Designing a nanobody against a bacterial DUF4160 protein

The target is a bacterial DUF4160 domain-containing protein, possibly one domain of a longer chain. The binder is a nanobody (VHH) of 116 residues.

Target sequence: MVLGFNHNVRYRDEIFHVQTEDSGIDHPHFITLLFKGGVILCSKKTSYADILKTENLHAVVEELMKEQHKEMMRRLKSGEFDDRAFPSGKTL

Starting binder: QLQLVESGGGLVQAGGSLRLSCTASGSELLMGWFRQGPGKEREFVAVIRVDEGTTYYVDSVKGRFTISRDNAKNTLYLQMNSLKSEDTAVYYCAAILSVSDAYWYWGKGTRVTVSS

The site on the target centres on a helical stretch from A59 to E71, where hydrophobic V60 and L64 lie among acidic E63 and E67 and basic K66 and K70. Beside it are strand residues K44, T46 and S47, and loop residues Y48, D50, I51, T54, E55 and N56. Numbering runs sequentially along each chain and follows no antibody scheme.

All structures and binding effects here are computed, not measured, and may be mistaken. Each trial mutates the working design, meaning the best binder so far.

Trial 1. The binder takes R to N at position 49 and Y to R at position 103. This variant is predicted to bind more tightly than the starting design. R49 forms salt bridges with target E63 and E67, but also sits near the positive K66 and K70. Neutral N49 hydrogen bonds to E63 without that repulsion. At position 103, packing against target D50 gives way to glancing contact with D50 and I51. Relief of repulsion may explain the gain, though neither mutation is tested alone. Both are carried forward.

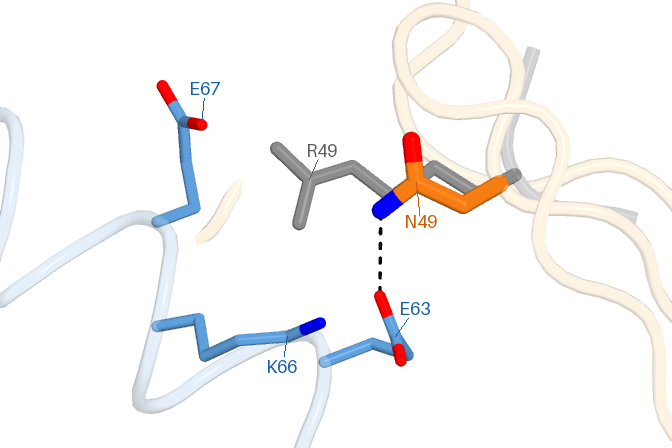
R to N at binder position 49, with the old side chain gray, the new one orange, and target E63, K66 and E67 blue. These views use one predicted model apiece and draw its polar contacts as dashes; the text counts only contacts that most of the models share.

Trial 2. W to L at position 104 makes predicted binding weaker. The tryptophan lies against target I51, T54 and V60 and hydrogen bonds to T54. Leucine reaches only I51, and its side chain cannot donate a hydrogen bond. Other contacts shift, with binder W106 now meeting target T54, but they apparently cannot replace the broad indole ring. W104 stays.

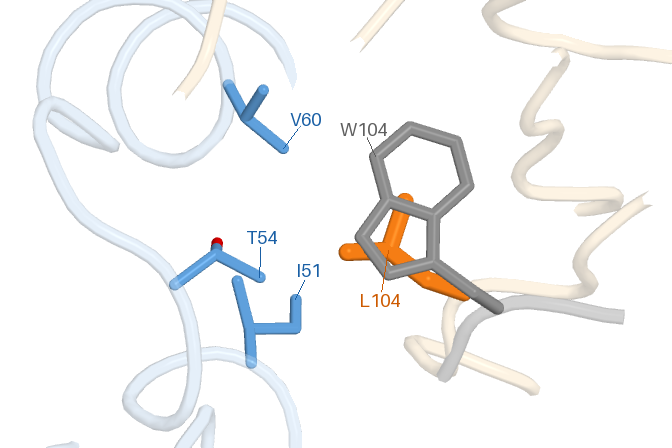
W to L at binder position 104, with target I51, T54 and V60.

Trial 3. With W to A at position 104, modelled binding gets much worse. No reliable bound structure emerges, so the new contacts are unknown. A methyl group presumably leaves bare most of the surface that tryptophan covers on target I51, T54 and V60. The mutation is dropped.

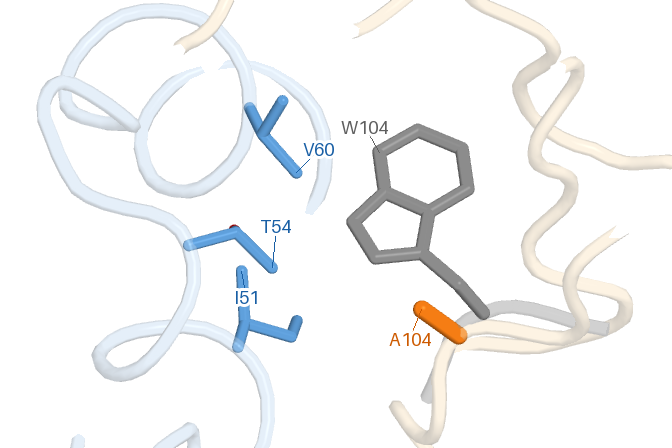
W to A at binder position 104, with target I51, T54 and V60.

Trial 4. L to I at position 30 seems, in the prediction, to hurt binding. The side chain moves its packing from target E63 to L64. Meanwhile binder V99 loses its contact with L64, and binder E52 loses its salt bridge to target K66. Isoleucine matches leucine in size but branches closer to the backbone, which may be enough to unsettle other residues. The binder keeps L30.

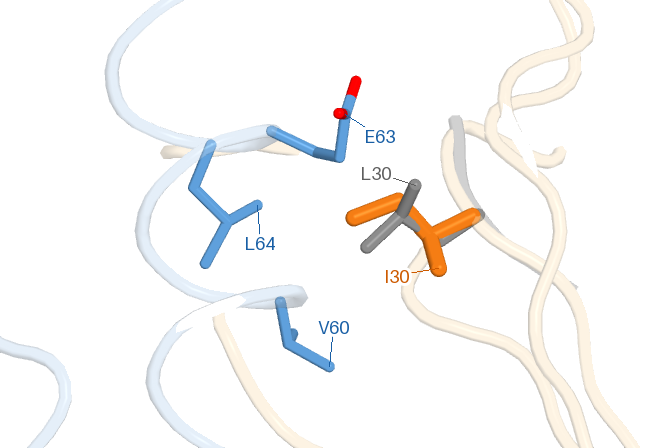
L to I at binder position 30, with target V60, E63 and L64.

Trial 5. E to W at position 52 comes with R to V at position 103. The variant is expected to bind less tightly than the working design. E52, although near target E63, forms salt bridges with K66 and K70, whereas tryptophan only rests against K70. V103 packs against target D50, which arginine merely brushes. The lost charge pairing is a plausible cause, but the two effects cannot be separated. Neither mutation is kept.

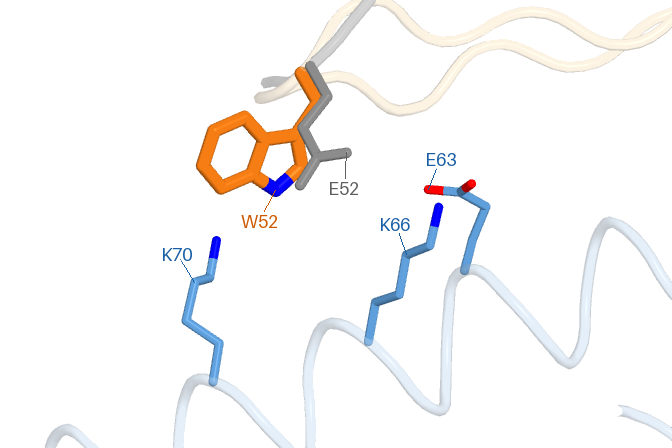
E to W at binder position 52, with target E63, K66 and K70.

Trial 6. Together, E to A at position 28 and Y to N at position 56 make predicted binding stronger. Position 28 has no lasting contact with the target in either form. Binder Y56 lies against target A59 and E63 and hydrogen bonds to E63. The shorter asparagine keeps A59 and now meets the target's own N56, with a hydrogen bond. An amide can both donate and accept, which may suit this polar loop, although removing the charge at position 28 could also contribute. Both mutations join the working design.

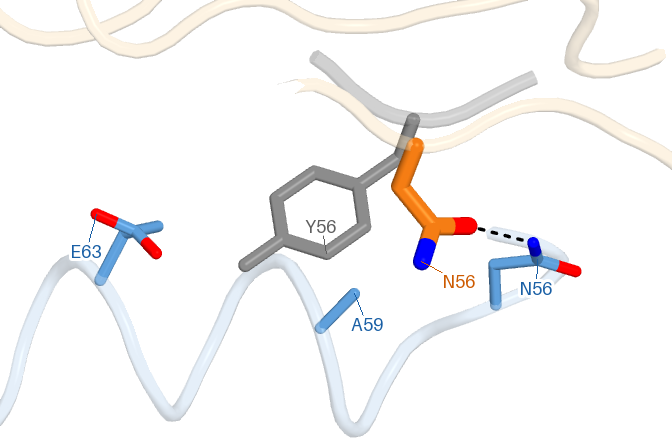
Y to N at binder position 56, with target N56, A59 and E63.

Trial 7. When it comes to A to L at position 102, computed binding gets much worse. Alanine sits just within reach of target S47, D50, I51 and L64. The leucine variant cannot be placed on the target with confidence, so contacts offer no explanation. Leucine may simply reach too far for the space available. The working design is unchanged.

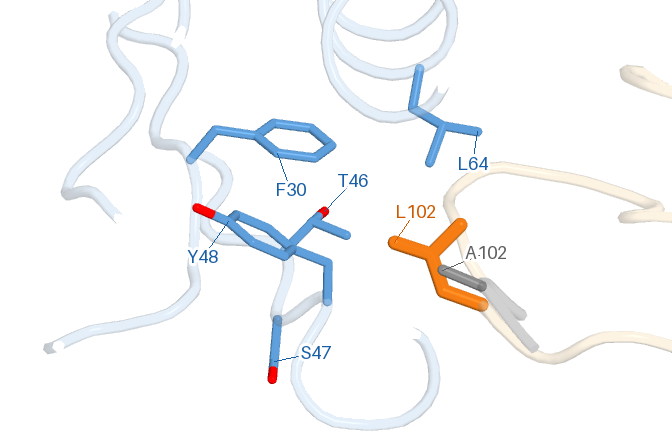
A to L at binder position 102, with target F30, T46, S47, Y48 and L64.

Trial 8. Pairing N to A at position 56 with V to M at position 99 seems to hurt predicted binding badly. Alanine gives up the hydrogen bond to target N56 and only grazes that residue and A59. V99 nestles among target F30, T46, L64, E67 and Q68, while the longer, more flexible methionine loses F30 and Q68. Binder L29 also comes away from target E67. Either mutation could account for the decline, and both are discarded.

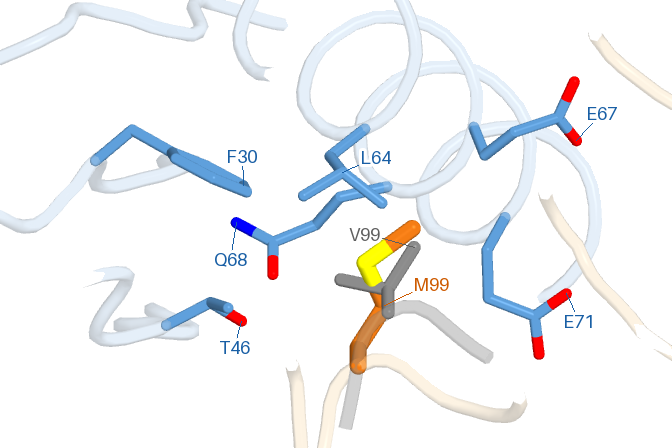
V to M at binder position 99, with target F30, T46, L64, E67, Q68 and E71.

Trial 9. The binder takes N to D at position 56 and W to L at position 104. This variant is predicted to bind far less tightly than the working design. Aspartate loses the hydrogen bond to target N56 and brings a negative charge near target E62. The backbone hydrogen bond between binder Y57 and target N56 also goes. Leucine again touches only target I51. The loss is larger than for leucine alone in trial 2, suggesting a cost from aspartate, though the working design has changed since then. Neither mutation is retained.

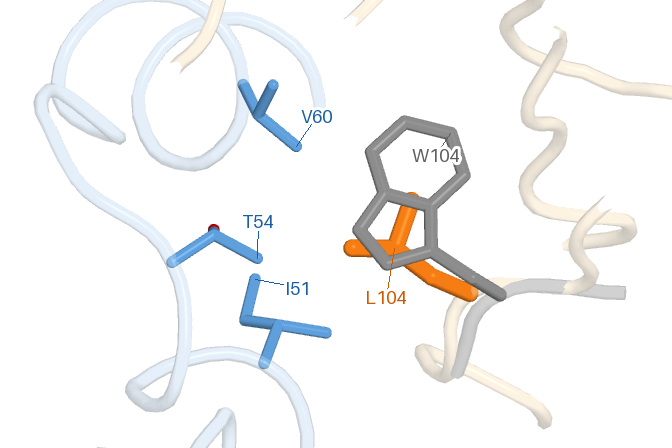
W to L at binder position 104, with target I51, T54 and V60.

Trial 10. L to N at position 29, combined with R to S at position 103, makes modelled binding much weaker. L29 leans on target E67, which asparagine hardly reaches. Serine gains a hydrogen bond to target D50, but the one between the two N56 residues disappears, and binder V99 loses target F30 and T46. A new hydrogen bond apparently need not repay losses elsewhere, although we cannot tell which mutation causes them. L29 and R103 stay.

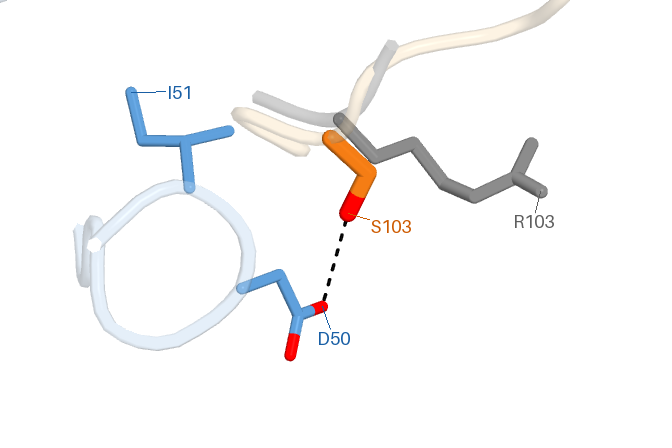
R to S at binder position 103, with target D50 and I51.

Trial 11. With V to H at position 99 and W to P at position 104, predicted binding gets much worse. There is no dependable model of this complex. Histidine puts a polar ring where valine meets target F30 and L64, among others. Proline removes the indole that engages target I51, T54 and V60, and it constrains the backbone. Both patches may suffer, and neither mutation is carried forward.

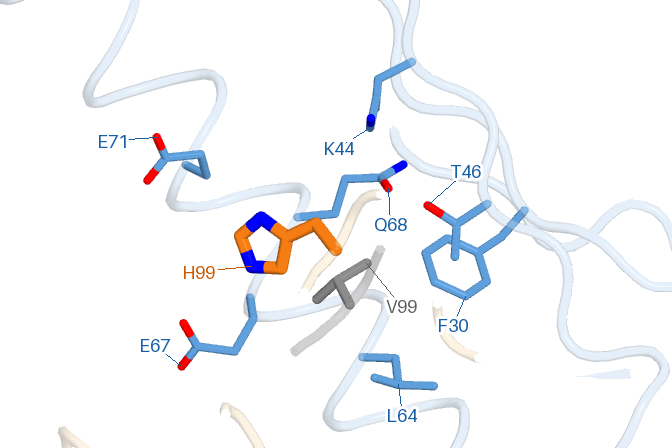
V to H at binder position 99, with target F30, K44, T46, L64, E67, Q68 and E71.

Trial 12. T to A at binder position 54 seems not to matter for computed binding. Threonine rests against target E63, while alanine only skims E63 and K66. That packing probably contributes little, so a visible contact is not necessarily an important one. The working design keeps threonine.

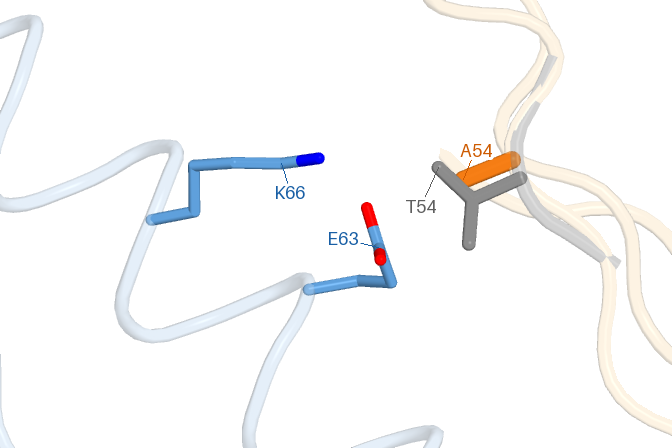
T to A at binder position 54, with target E63 and K66.

Trial 13. The variant with N to Y at position 49 is expected to bind far less tightly than the working design. N49 both packs against and hydrogen bonds to target E63, while tyrosine yields no trustworthy placement. Since the starting design accommodates a long, flexible arginine here, the difficulty may be the rigid bulk of the ring. N49 stays.

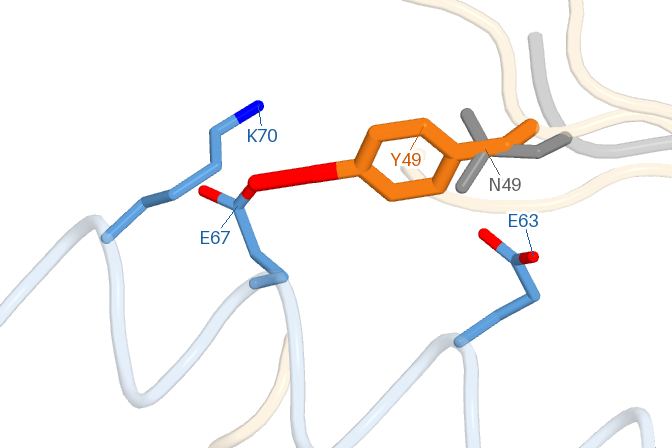
N to Y at binder position 49, with target E63, E67 and K70.

Trial 14. W to E at position 104 makes predicted binding much weaker. The bound arrangement is too uncertain to inspect. Glutamate would offer a charged group to the hydrophobic I51 and V60 of the target, and could not donate the hydrogen bond that tryptophan makes to target T54. That mismatch is the likely reason, and W104 remains.

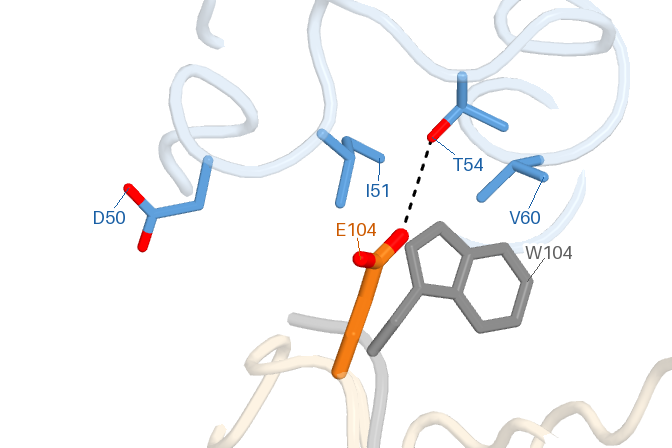
W to E at binder position 104, with target D50, I51, T54 and V60.

Trial 15. When it comes to A to V at position 102, modelled binding gets better. Where alanine makes only marginal contacts, valine packs against target Y48, I51 and L64. Binder L30 also gains contact with L64, although binder V99 lets go of target F30 and T46. Set beside leucine in trial 7, this suggests a small hydrophobic hollow with room for valine and little more. V102 enters the working design.

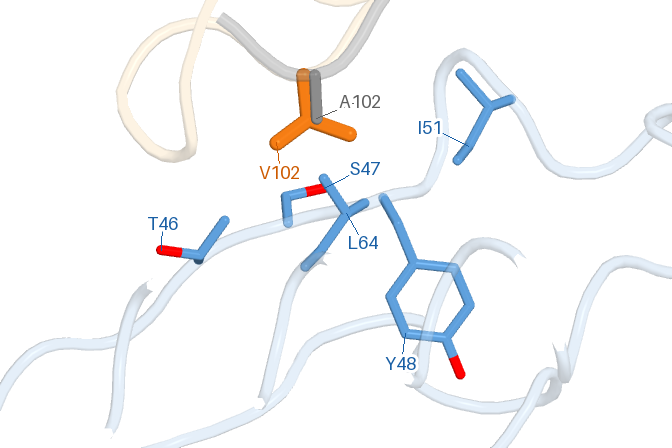
A to V at binder position 102, with target T46, S47, Y48, I51 and L64.

Trial 16. N to D at position 49 seems, by prediction, to hurt binding severely. The hydrogen bond and packing with target E63 disappear, leaving two negative charges close together. Because asparagine and aspartate are nearly identical in shape, the comparison points to charge and the loss of a hydrogen bond donor. The mutation is set aside.

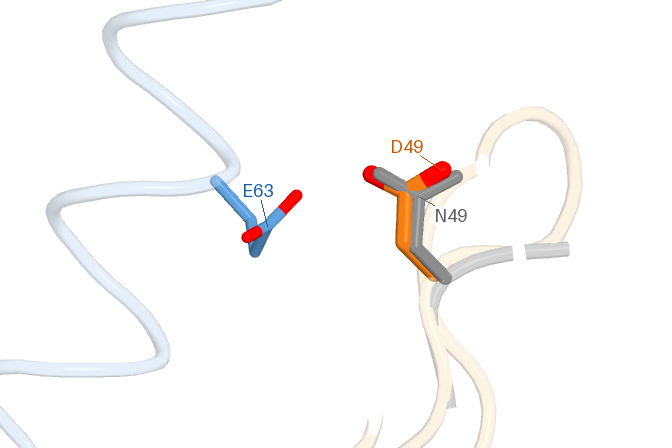
N to D at binder position 49, with target E63.

Trial 17. The variant with V to H at position 102 is predicted to bind far less tightly than the working design. No convincing complex is obtained. Histidine is larger and more polar than valine, and probably fits poorly among target Y48, I51 and L64. V102 stays.

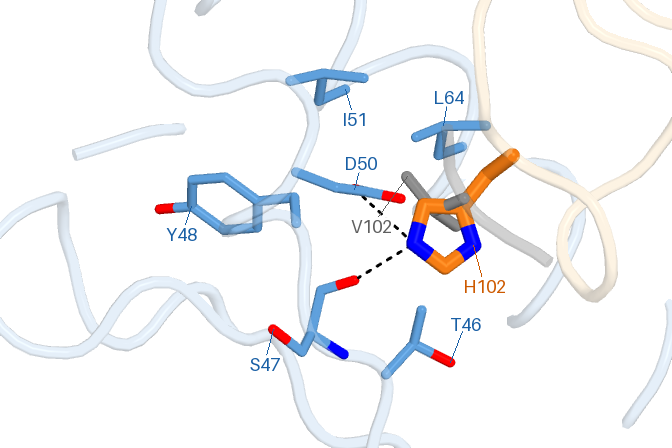
V to H at binder position 102, with target T46, S47, Y48, D50, I51 and L64.

The best design overall comes from trial 15 and is predicted to bind far more tightly than the start, with a confidently modelled interface. It carries E to A at position 28, R to N at position 49, Y to N at position 56, A to V at position 102 and Y to R at position 103.

Final binder: QLQLVESGGGLVQAGGSLRLSCTASGSALLMGWFRQGPGKEREFVAVINVDEGTTNYVDSVKGRFTISRDNAKNTLYLQMNSLKSEDTAVYYCAAILSVSDVRWYWGKGTRVTVSS

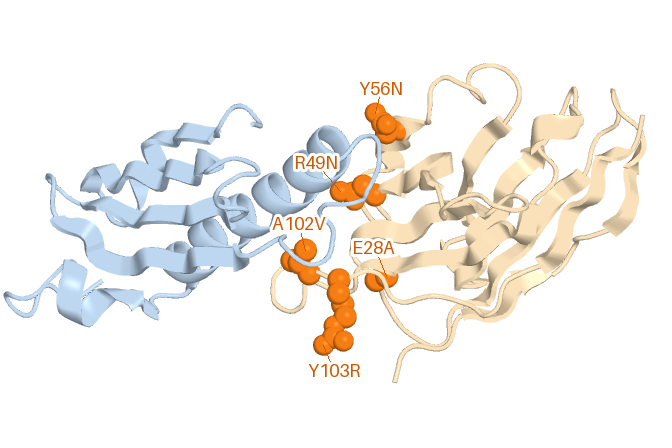
The whole final complex, with the target pale blue, the binder pale orange, and side chains that differ from the start as orange spheres.

For this target, the predictions favor a closely fitted hydrophobic centre. Binder position 104 wants tryptophan, covering target I51 and V60 and hydrogen bonding to target T54. Position 102 wants a compact valine against target Y48, I51 and L64. Binder L30, I96 and V99 complete the packing around L64, and binder L29 rests on target E67. Support for L29 and V99 comes only from paired mutations, and I96 is untested.

Around that centre, the predictions favor neutral amides: binder N49 facing target E63, and binder N56 facing target N56. They also favor an acidic residue at position 52, near target K70. The evidence at positions 52 and 56 again comes from pairs, while binder position 54 tolerates alanine.

The predictions argue against leucine, alanine or glutamate at position 104, leucine or histidine at 102, isoleucine at 30 and tyrosine at 49. They also disfavor aspartate beside the target's glutamates, clearly at position 49 and probably at position 56.